The target is a restriction endonuclease from Alphaproteobacteria, a type of enzyme that cuts DNA. The sequence used here may cover just one domain. Its binding site combines a largely nonpolar helical surface, edged with charged residues, with nearby strands and loops rich in glycine, serine and asparagine.

Target sequence: MAAVRVLADHPEVDARLAEFGVTRQALLEVVRGVVAARADAIADDPASAEGLLAYIYGTRYVRQLFRAIGWVNYRENNVESVKHPDSPLKVVYQSVDHAADKLHRPQAVSGKGSGADRIIAVGQTGLFPEEEMSAARDQGLAELRTGVWFFCVSVQGDEIRAELSLPSGISGGNFEGFIERIFILGGGEWPADAILDSDRPDGIEFEPAVLRR

Starting design, a 63-residue minibinder: SPPTKAERIAVIRQNIAELEQEMQALDDSGDLSGAARGKYHSDFEQAQIFRVLLRIVEAQPPN

Co-folded model of the target and the binder:
């Protein structure tokens, strides 16, 4: 039975991340890069600039991290990910409203669709037995999401949070639930000054100037 | 009278076509905002659910 497994204790988190071939510190460097990229937004930019910069740089930094250990860039159905070379395991960057909190299911910061949910509308017609609709939904979502993990980062003022998590389903840009959640950065753990080892993340060699092109 | 297999298939295919048209329009717009990406992904997931529903219905005997 799919109870949600939440890993928050640092030794358990470290052991689990080792199965991906990465460390918590390496993922924190990705977070530093995302925070820095968001800070490049200025008043002359479109209102969506922080989110766009976070998406671009978050995707780039996740890919760079995993490519350094042999994963490959992957794109399927306009979802940008990095994929393990020998399994269906993938990682996708996602900005969310609030990460790494047992009492909150993270959601994309502006990912709620405004259009009609056609699946609900068609189900209400009575043209298809509920058994057919349920089977189609369960199998259709499973075919899309097996092995796709999301590196979720939230920025709420000066509180930065992050988790690496396996959703059980996604609808309307929102996570419907999770199978497993690995807490990378919880509340109160982000001290911008405590990451002062350099003006940019050490060990990732990110340079925002590349994006300017 | 109850809907035929052909009528149910037509409803499924129409919804897939409309979702794919909307997805194409979102791609053509170049809009990478979270709202636009969320809608694109929602449209894709719905289309996939309809494609599976289509497979289920197509496997049924005609009526």
């Amino acid at each position: 039975m799919a109870a949600v497994r939440v890993l928050a204790d640092h030794p358990e988190v470290d052991a689990r991340l080792a199965e991906f071939g990465v460390t918590r510190q390496a993922l924190l460097e990705v977070v530093r890069g995302v925070v820095a990229a968001r800070a490049d937004a200025i008043a002359d930019d479109p209102a969506s600039a922080e989110g766009l910069l976070a998406y671009i740089y978050g995707t780039r930094y996740v890919r760079q991290l995993f490519r350094a250990i042999g994963w490959v860039n992957y794109r399927e159905n306009n979802v940008e990910s990095v994929k393990h070379p020998d399994s269906p395991l993938k990682v996708v960057y996602q900005s969310v409203d609030h990460a790494a909190d047992k009492l909150h299911r993270p959601q994309a910061v502006s990912g709620k669709g405004s259009g009609a949910d056609r699946i609900i509308a068609v189900g209400q017609t009575g043209l298809f037995p509920e058994e057919e609709m349920s089977a189609a939904r369960d199998q259709g979502l499973a075919e899309l999401r097996t092995g796709v993990w999301f590196f979720c980062v939230s920025v709420q003022g000066d509180e930065i949070r992050a988790e690496l998590s396996l959703p059980s389903g996604i609808s309307g840009g929102n996570f419907e639930g999770f199978i497993e959640r690995i807490f990378i950065l919880g509340g109160g753990e982000w001290p911008a000054d405590a990451i002062l080892d350099s003006d940019r993340p050490d060990g990732i060699e990110f340079e925002p100037a590349v994006l300017r092109r | 009278s109850p809907p035929t297999k052909a009528e149910r298939i037509a409803v499924i295919r129409q919804n897939i076509a409309e979702l794919e048209q909307e997805m194409q329009a979102l791609d053509d717009s170049g809009d990478l905002s979270g709202a636009a990406r969320g809608k694109y992904h929602s449209d894709f997931e719905q289309a996939q659910i309809f494609r599976v529903l289509l497979r289920i219905v197509e496997a049924q005997p005609p009526n």

The binder has two helices. The first runs past the target's Arg118, Leu127 and Phe128, while the second sets Ile49, Phe50 and Leu53 against the target surface around Ile119 and Ala136. All structures and outcomes here are computed predictions, untested in the lab.

## Design 1: Positions 34 and 44

Changing glycine 34 to alanine and phenylalanine 44 to leucine increases predicted affinity over the start. Ala34 rests against the target's Ser110, which glycine only grazes, and Leu44 keeps the phenylalanine's contacts with target Asn77 and Leu144. Binder Arg37 also gains contact with target Tyr55. Either substitution could be responsible, and both pass into the current lead.

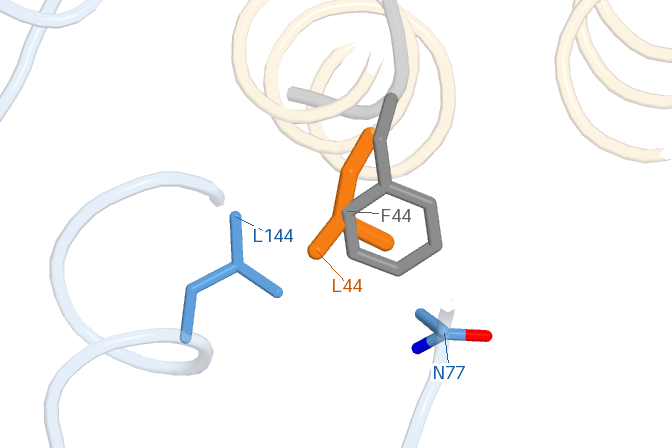
Phenylalanine 44 (gray, old) to leucine (orange, new), with target Asn77 and Leu144 in blue. Each close-up shows one of several predicted models, with close polar atoms joined by dashes; the text goes by what most predictions agree on, which may be fewer bonds.

## Design 2: Positions 15 and 32

Asparagine 15 to glutamate, paired with leucine 32 to glutamate, is disfavored by the calculation. Glu15 turns a hydrogen bond with target Arg118 into a salt bridge, but Glu32 gives up the leucine's contact with target Tyr55, and binder Ala34 leaves target Ser110. The lost packing may outweigh the new charge pair, and neither substitution is kept.

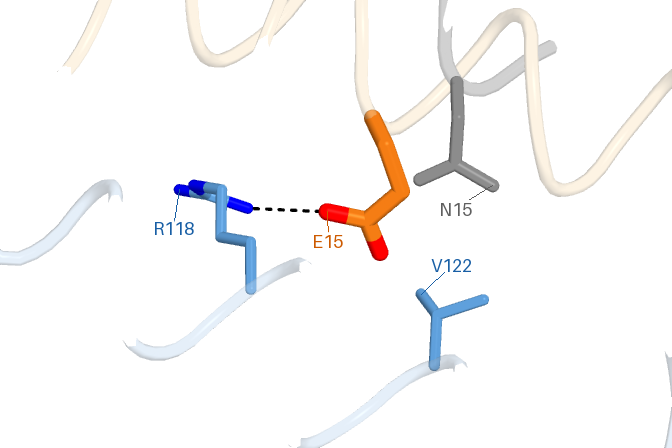
Asparagine 15 to glutamate, beside target Arg118 and Val122.

## Design 3: Positions 18, 44 and 49

With glutamate 18 to arginine, leucine 44 to lysine and isoleucine 49 to valine, predicted affinity decreases sharply. The binder cannot be placed reliably, so only the old contacts offer clues. Arg18 puts a like charge where glutamate pairs with target Arg118, Lys44 brings charge toward target Leu144, and Val49 trims a well-packed side chain. The current lead stands.

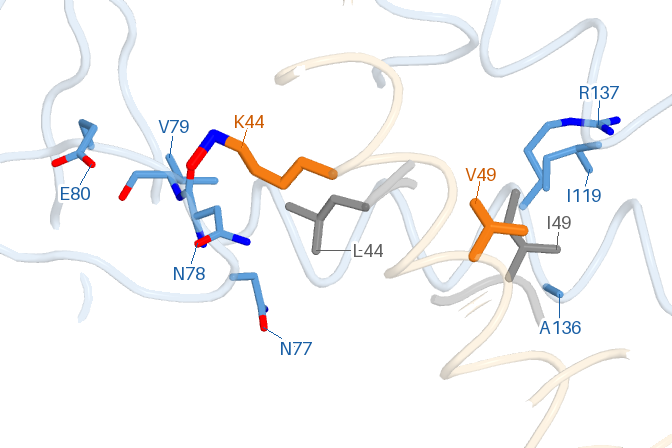
Isoleucine 49 to valine and leucine 44 to lysine, with target Asn77, Ile119 and Ala136.

## Design 4: Positions 39, 40 and 42

Lysine 39 to glutamate, tyrosine 40 to asparagine and serine 42 to arginine together bring a large increase in predicted affinity. Unlike the lysine, Glu39 engages the target, hydrogen bonding to Ser114. Asn40 keeps the tyrosine's bond to the target's Asn77 backbone and adds one to Asn78. Arg42 bonds to the backbone of target Gly115, which serine only brushes.

Nearby, the binder's Met23 backbone bonds to target Asn78, and binder Asp27 pairs with target Arg75. These loops offer many polar groups, and the new combination seems to match them better. It becomes the current lead.

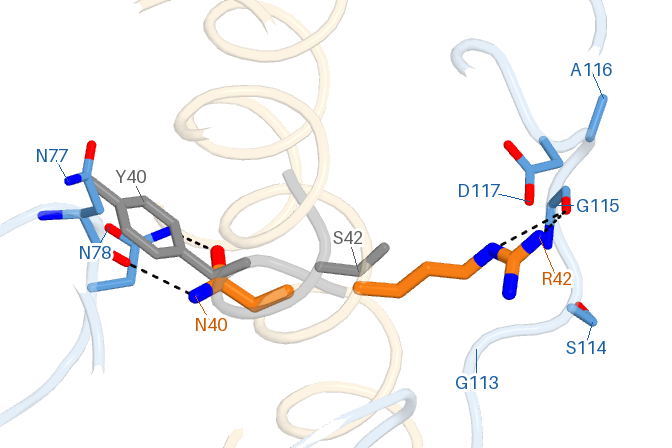
Serine 42 to arginine and tyrosine 40 to asparagine, with target Asn77, Asn78, Gly113 and Gly115.

## Design 5: Positions 34 and 55

Alanine 34 to isoleucine plus arginine 55 to serine is strongly disfavored by the calculation. Ile34 reaches target Val109 but loses the backbone hydrogen bond that alanine now makes with target Gly111, and binder Glu39 loses its bonds to target Ser114. Ser55 drops a salt bridge to target Glu143. The bulky isoleucine may disturb the fit along the loop, though it is not tested alone.

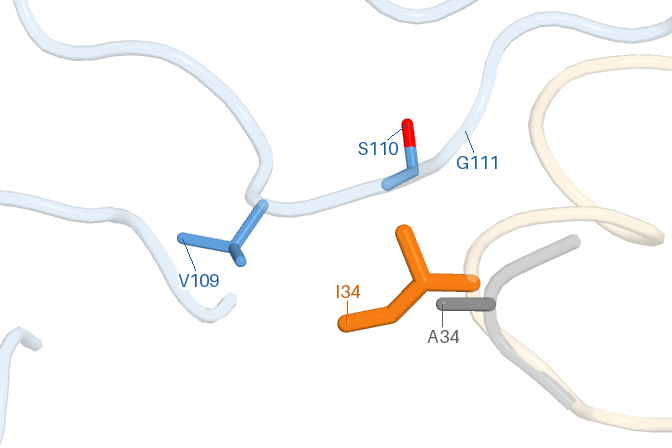
Alanine 34 to isoleucine, beside target Val109, Ser110 and Gly111.

## Design 6: Positions 19, 34 and 35

This design takes leucine 19 to tyrosine, alanine 34 to isoleucine and alanine 35 to tyrosine, and predicted affinity falls steeply. Tyr19 retains contact with target Arg118, and Tyr35 leans on target Gly111. Ile34 again lacks the backbone bond to Gly111, while binder Asn15 and Asn40 lose their bonds to target Arg118 and Asn78, respectively. Excess bulk beside the loop is again a plausible cause.

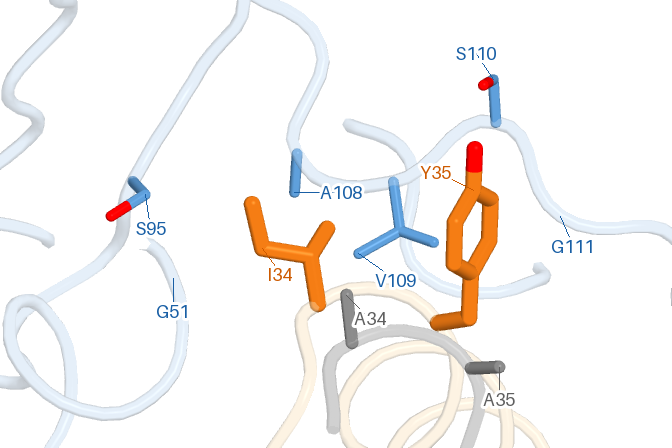
Alanine 34 to isoleucine and alanine 35 to tyrosine, with target Val109, Ser110 and Gly111.

## Design 7: Positions 44 and 45

Switching leucine 44 to arginine and glutamate 45 to leucine greatly decreases predicted affinity. Arg44 loses most of the leucine's packing against target Asn77 and Leu144. Leu45 still meets target Leu141 and Leu144, but cannot reproduce the glutamate's hydrogen bond to the target's Gly172 backbone. Polar and nonpolar groups appear better suited to their previous places.

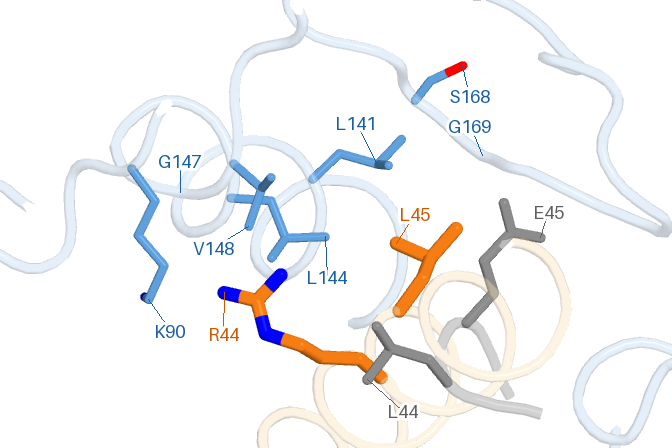
Glutamate 45 to leucine and leucine 44 to arginine, with target Leu141, Leu144 and Val148.

## Design 8: Positions 15 and 41

Asparagine 15 to glutamate, now with histidine 41 to asparagine, is favored by the calculation. Glu15 again replaces a hydrogen bond with a salt bridge to target Arg118 and adds contact with Val122. Position 41 hardly meets the target in either form. The charge pair is the likelier explanation, which would point to Glu32 as the problem in design 2, but neither design isolates it. Both substitutions join the current lead.

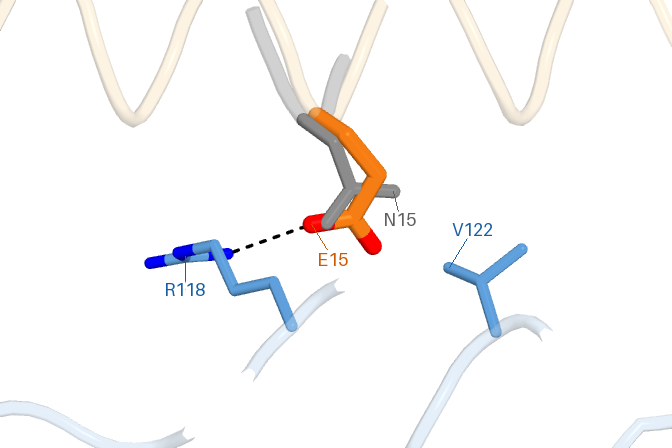
Asparagine 15 to glutamate, with target Arg118 and Val122.

## Design 9: Positions 22 and 34

Glutamate 22 to aspartate and alanine 34 to valine leave predicted affinity about the same. The shorter acid still pairs with target Arg118. Val34 stays against target Ser110 without the backbone bond to Gly111, so losing that bond is unlikely to explain the isoleucine results alone. The current lead is retained.

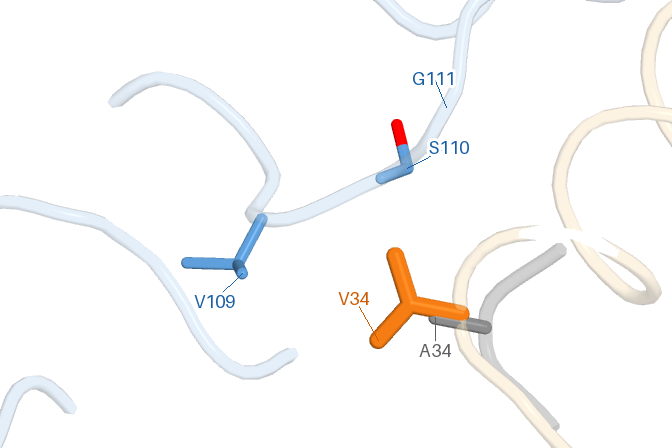
Alanine 34 to valine, beside target Val109, Ser110 and Gly111.

## Design 10: Positions 12, 40 and 42

Combining isoleucine 12 to leucine, asparagine 40 to tyrosine and arginine 42 to serine causes a large decrease in predicted affinity. Leu12 still touches target Phe128, and Ser42 preserves the arginine's contacts with target Gly113 and Gly115. Tyr40, however, loses the hydrogen bond to target Asn78, and binder Met23 and Asp27 lose their contacts with it too. This suggests that the network around Asn78 matters.

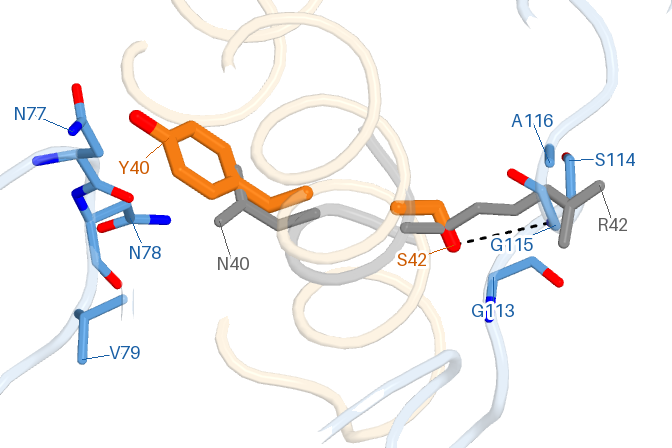
Arginine 42 to serine and asparagine 40 to tyrosine, with target Asn77, Asn78, Gly113 and Gly115.

## Design 11: Positions 38 and 48

Glycine 38 to tyrosine with glutamine 48 to leucine is heavily disfavored by the calculation. Where glycine barely reaches the target loops, Tyr38 packs among them and bonds to the Gly172 backbone. Yet Leu48 forfeits a hydrogen bond to target Glu143, and binder Glu39 loses contacts with target Ser114. Binder Asp27 also leaves target Arg75 and sits near the target's like-charged Glu80. The added contacts apparently cannot offset these disruptions.

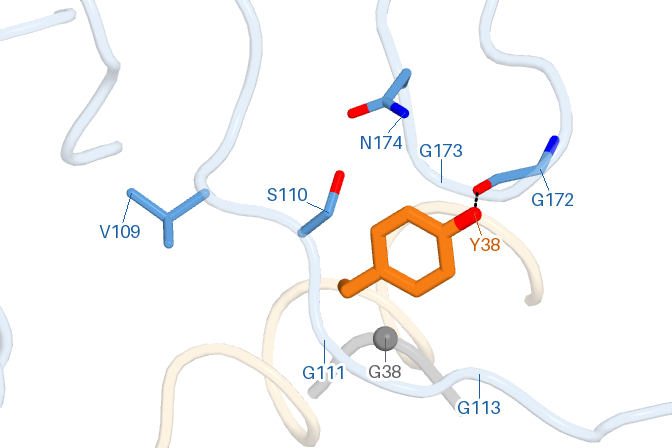
Glycine 38 to tyrosine, among target Ser110, Gly113, Gly172 and Gly173.

## Design 12: Positions 19 and 34

After leucine 19 to phenylalanine and alanine 34 to glycine, predicted affinity holds roughly steady. Phe19 lies against target Arg118 as leucine does, and Gly34 keeps the bond to target Gly111 while releasing Ser110. Binder Glu18 and Glu22 lose their salt bridges to Arg118, perhaps balanced by new bonds from binder Gln46 to the target backbone. Neither substitution is carried forward.

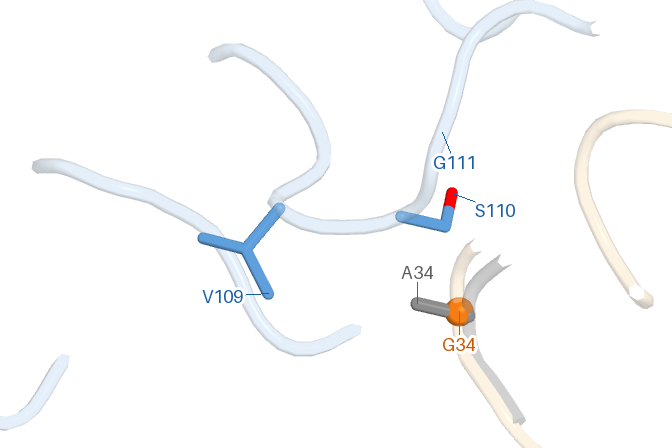
Alanine 34 to glycine, beside target Val109, Ser110 and Gly111.

## Design 13: Positions 22 and 55

Glutamate 22 to tyrosine and arginine 55 to lysine make little difference to predicted affinity. They remove salt bridges to target Arg118 and Glu143, respectively, with no firm contacts in return. Those two charge pairs therefore look dispensable. The current lead stays.

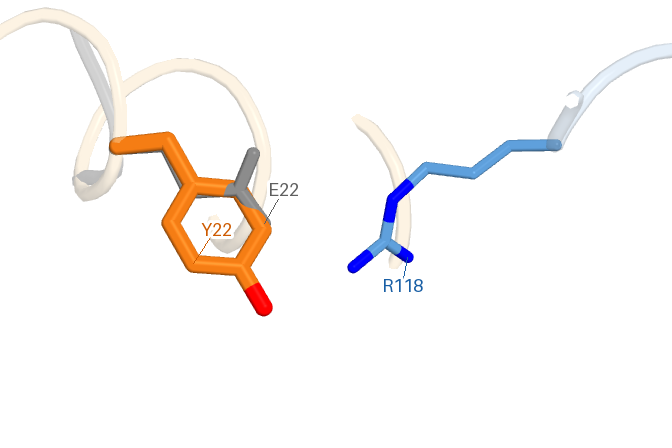
Glutamate 22 to tyrosine, near target Arg118.

## Design 14: Positions 27 and 49

Changing aspartate 27 to glutamine and isoleucine 49 to tyrosine sharply lowers predicted affinity. Neutral Gln27 still touches target Asn78 but loses the salt bridge to Arg75, and binder Met23 loses its bond to Asn78. Tyr49 trades contact with target Leu141 for packing and a hydrogen bond at Met133. The weakened polar network, the larger ring, or both could be responsible.

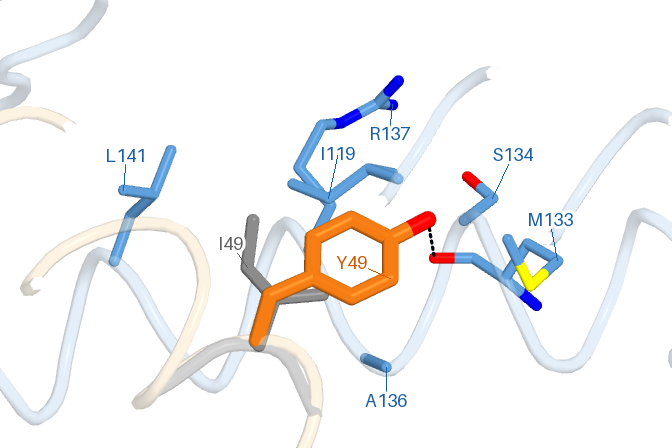
Isoleucine 49 to tyrosine, with target Ile119, Met133, Ala136, Arg137 and Leu141.

## Design 15: Positions 40, 48 and 52

Asparagine 40 to tyrosine, glutamine 48 to glycine and valine 52 to arginine are together strongly disfavored by the calculation. No dependable binding arrangement emerges, so the new contacts are unknown. Tyr40 may again upset the bonds to target Asn78, glycine removes a partner for target Glu143 and can destabilize a helix, and arginine may crowd the valine's spot against target Ala136, Gln139 and Gly140.

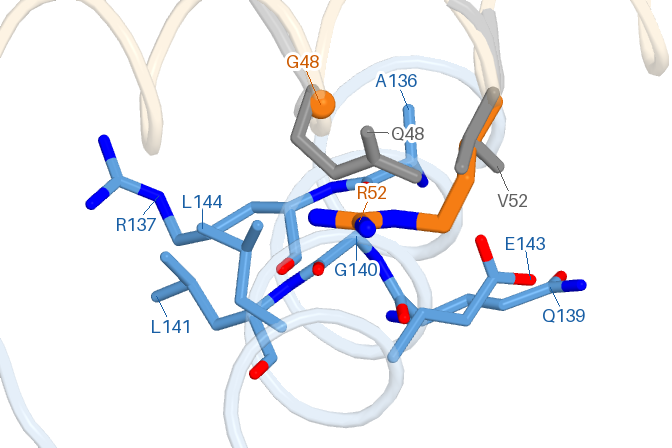
Valine 52 to arginine and glutamine 48 to glycine, overlaid on the current lead's pose near target Ala136, Gly140 and Glu143.

## Design 16: Positions 39 and 44

With glutamate 39 to arginine and leucine 44 to alanine, predicted affinity is essentially unchanged. Arg39 keeps the hydrogen bonds to target Ser114 despite its reversed charge. Ala44 retains contact with target Asn77 but not Leu144, suggesting that a large side chain is optional here. The current lead remains in place.

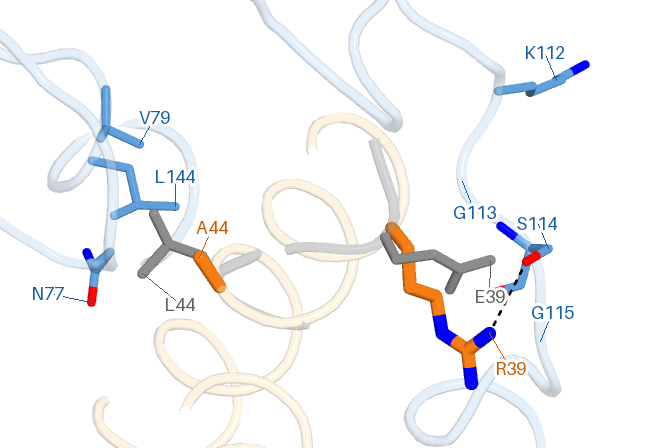
Glutamate 39 to arginine and leucine 44 to alanine, with target Asn77, Ser114 and Leu144.

## Design 17: Positions 38 and 39

Glycine 38 to aspartate plus glutamate 39 to asparagine is neither favored nor disfavored by the calculation, and is not adopted. Asp38, like glycine, only skims the target loops, while Asn39 loses the glutamate's bonds to target Ser114 and Gly115. This hints that position 39 is not the main source of the gain in design 4.

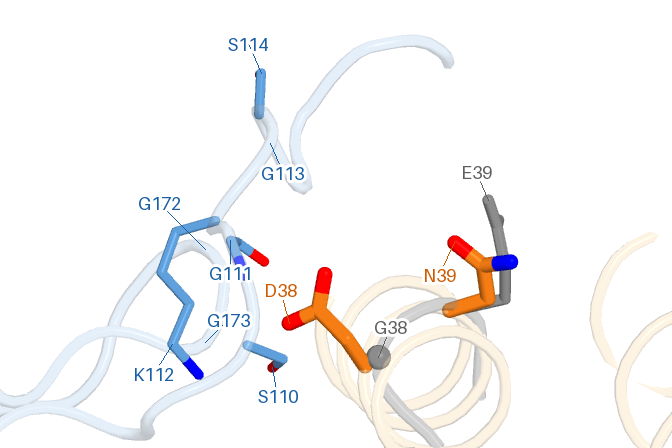
Glutamate 39 to asparagine and glycine 38 to aspartate, with target Gly113, Ser114 and Gly172.

## Design 18: Positions 15, 40 and 42

Glutamate 15 to proline, asparagine 40 to tyrosine and arginine 42 to serine produce a steep drop in predicted affinity. Pro15 touches target Arg118 without a salt bridge and may distort the first helix. Ser42 loses the bond to target Gly115. As in design 10, neither Tyr40 nor binder Met23 hydrogen bonds to target Asn78, so several losses may contribute.

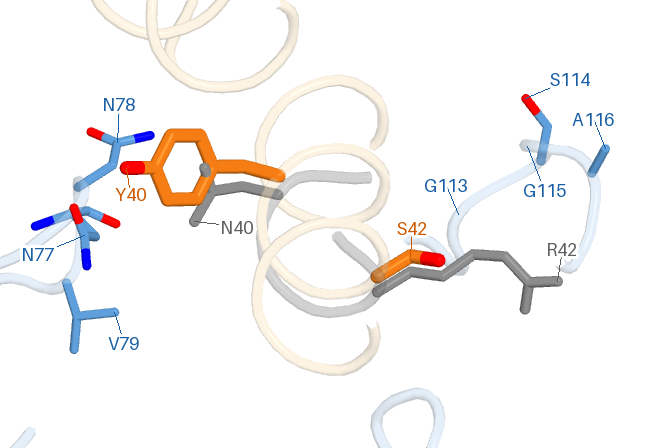
Asparagine 40 to tyrosine and arginine 42 to serine, with target Asn77, Asn78, Gly113 and Gly115.

## What the target asks of a binder

The best design overall is design 8, with much higher predicted affinity than the start and a confidently modelled interface. It carries Ala34 and Leu44 from design 1, Glu39, Asn40 and Arg42 from design 4, and its own Glu15 and Asn41.

Final sequence: SPPTKAERIAVIRQEIAELEQEMQALDDSGDLSAAARGENNRDLEQAQIFRVLLRIVEAQPPN

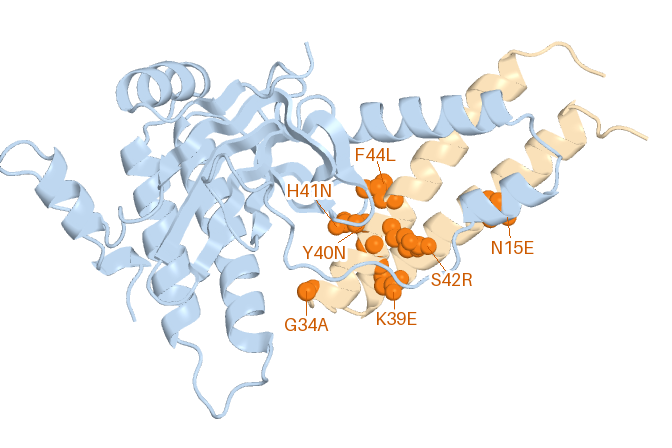
The final complex, with the target pale blue, the binder pale orange and side chains that differ from the start as orange spheres.

The predictions favor a nonpolar binder face, formed by Ile49, Phe50, Val52, Leu53 and Ile56, against the target surface around Ile119, Phe128 and Ala136. Much of this face is never varied, so its role is inferred from contacts. Beside it, the favored designs keep polar Glu45 and Gln48, which hydrogen bond to target Gly172 and Glu143.

Around the target's Asn78 and Arg75, the predictions favor a compact hydrogen-bonding residue at binder position 40 and an acid at 27. Arg42 accompanies Asn40 in the best design, though their contributions are not separated. Target Arg118 appears to suit an acid at binder position 15, and target Tyr55 a nonpolar residue at 32. Binder positions 22 and 39 are more forgiving, 55 accepts lysine, 34 accepts glycine, alanine or valine, and 44 accepts leucine or alanine.

The warnings all come from combined substitutions, so each is tentative. In the binder, the predictions favor avoiding isoleucine at 34, tyrosine at 38, 40 or 49, positive charge at 18, 44 or 52, and helix-weakening proline at 15 or glycine at 48.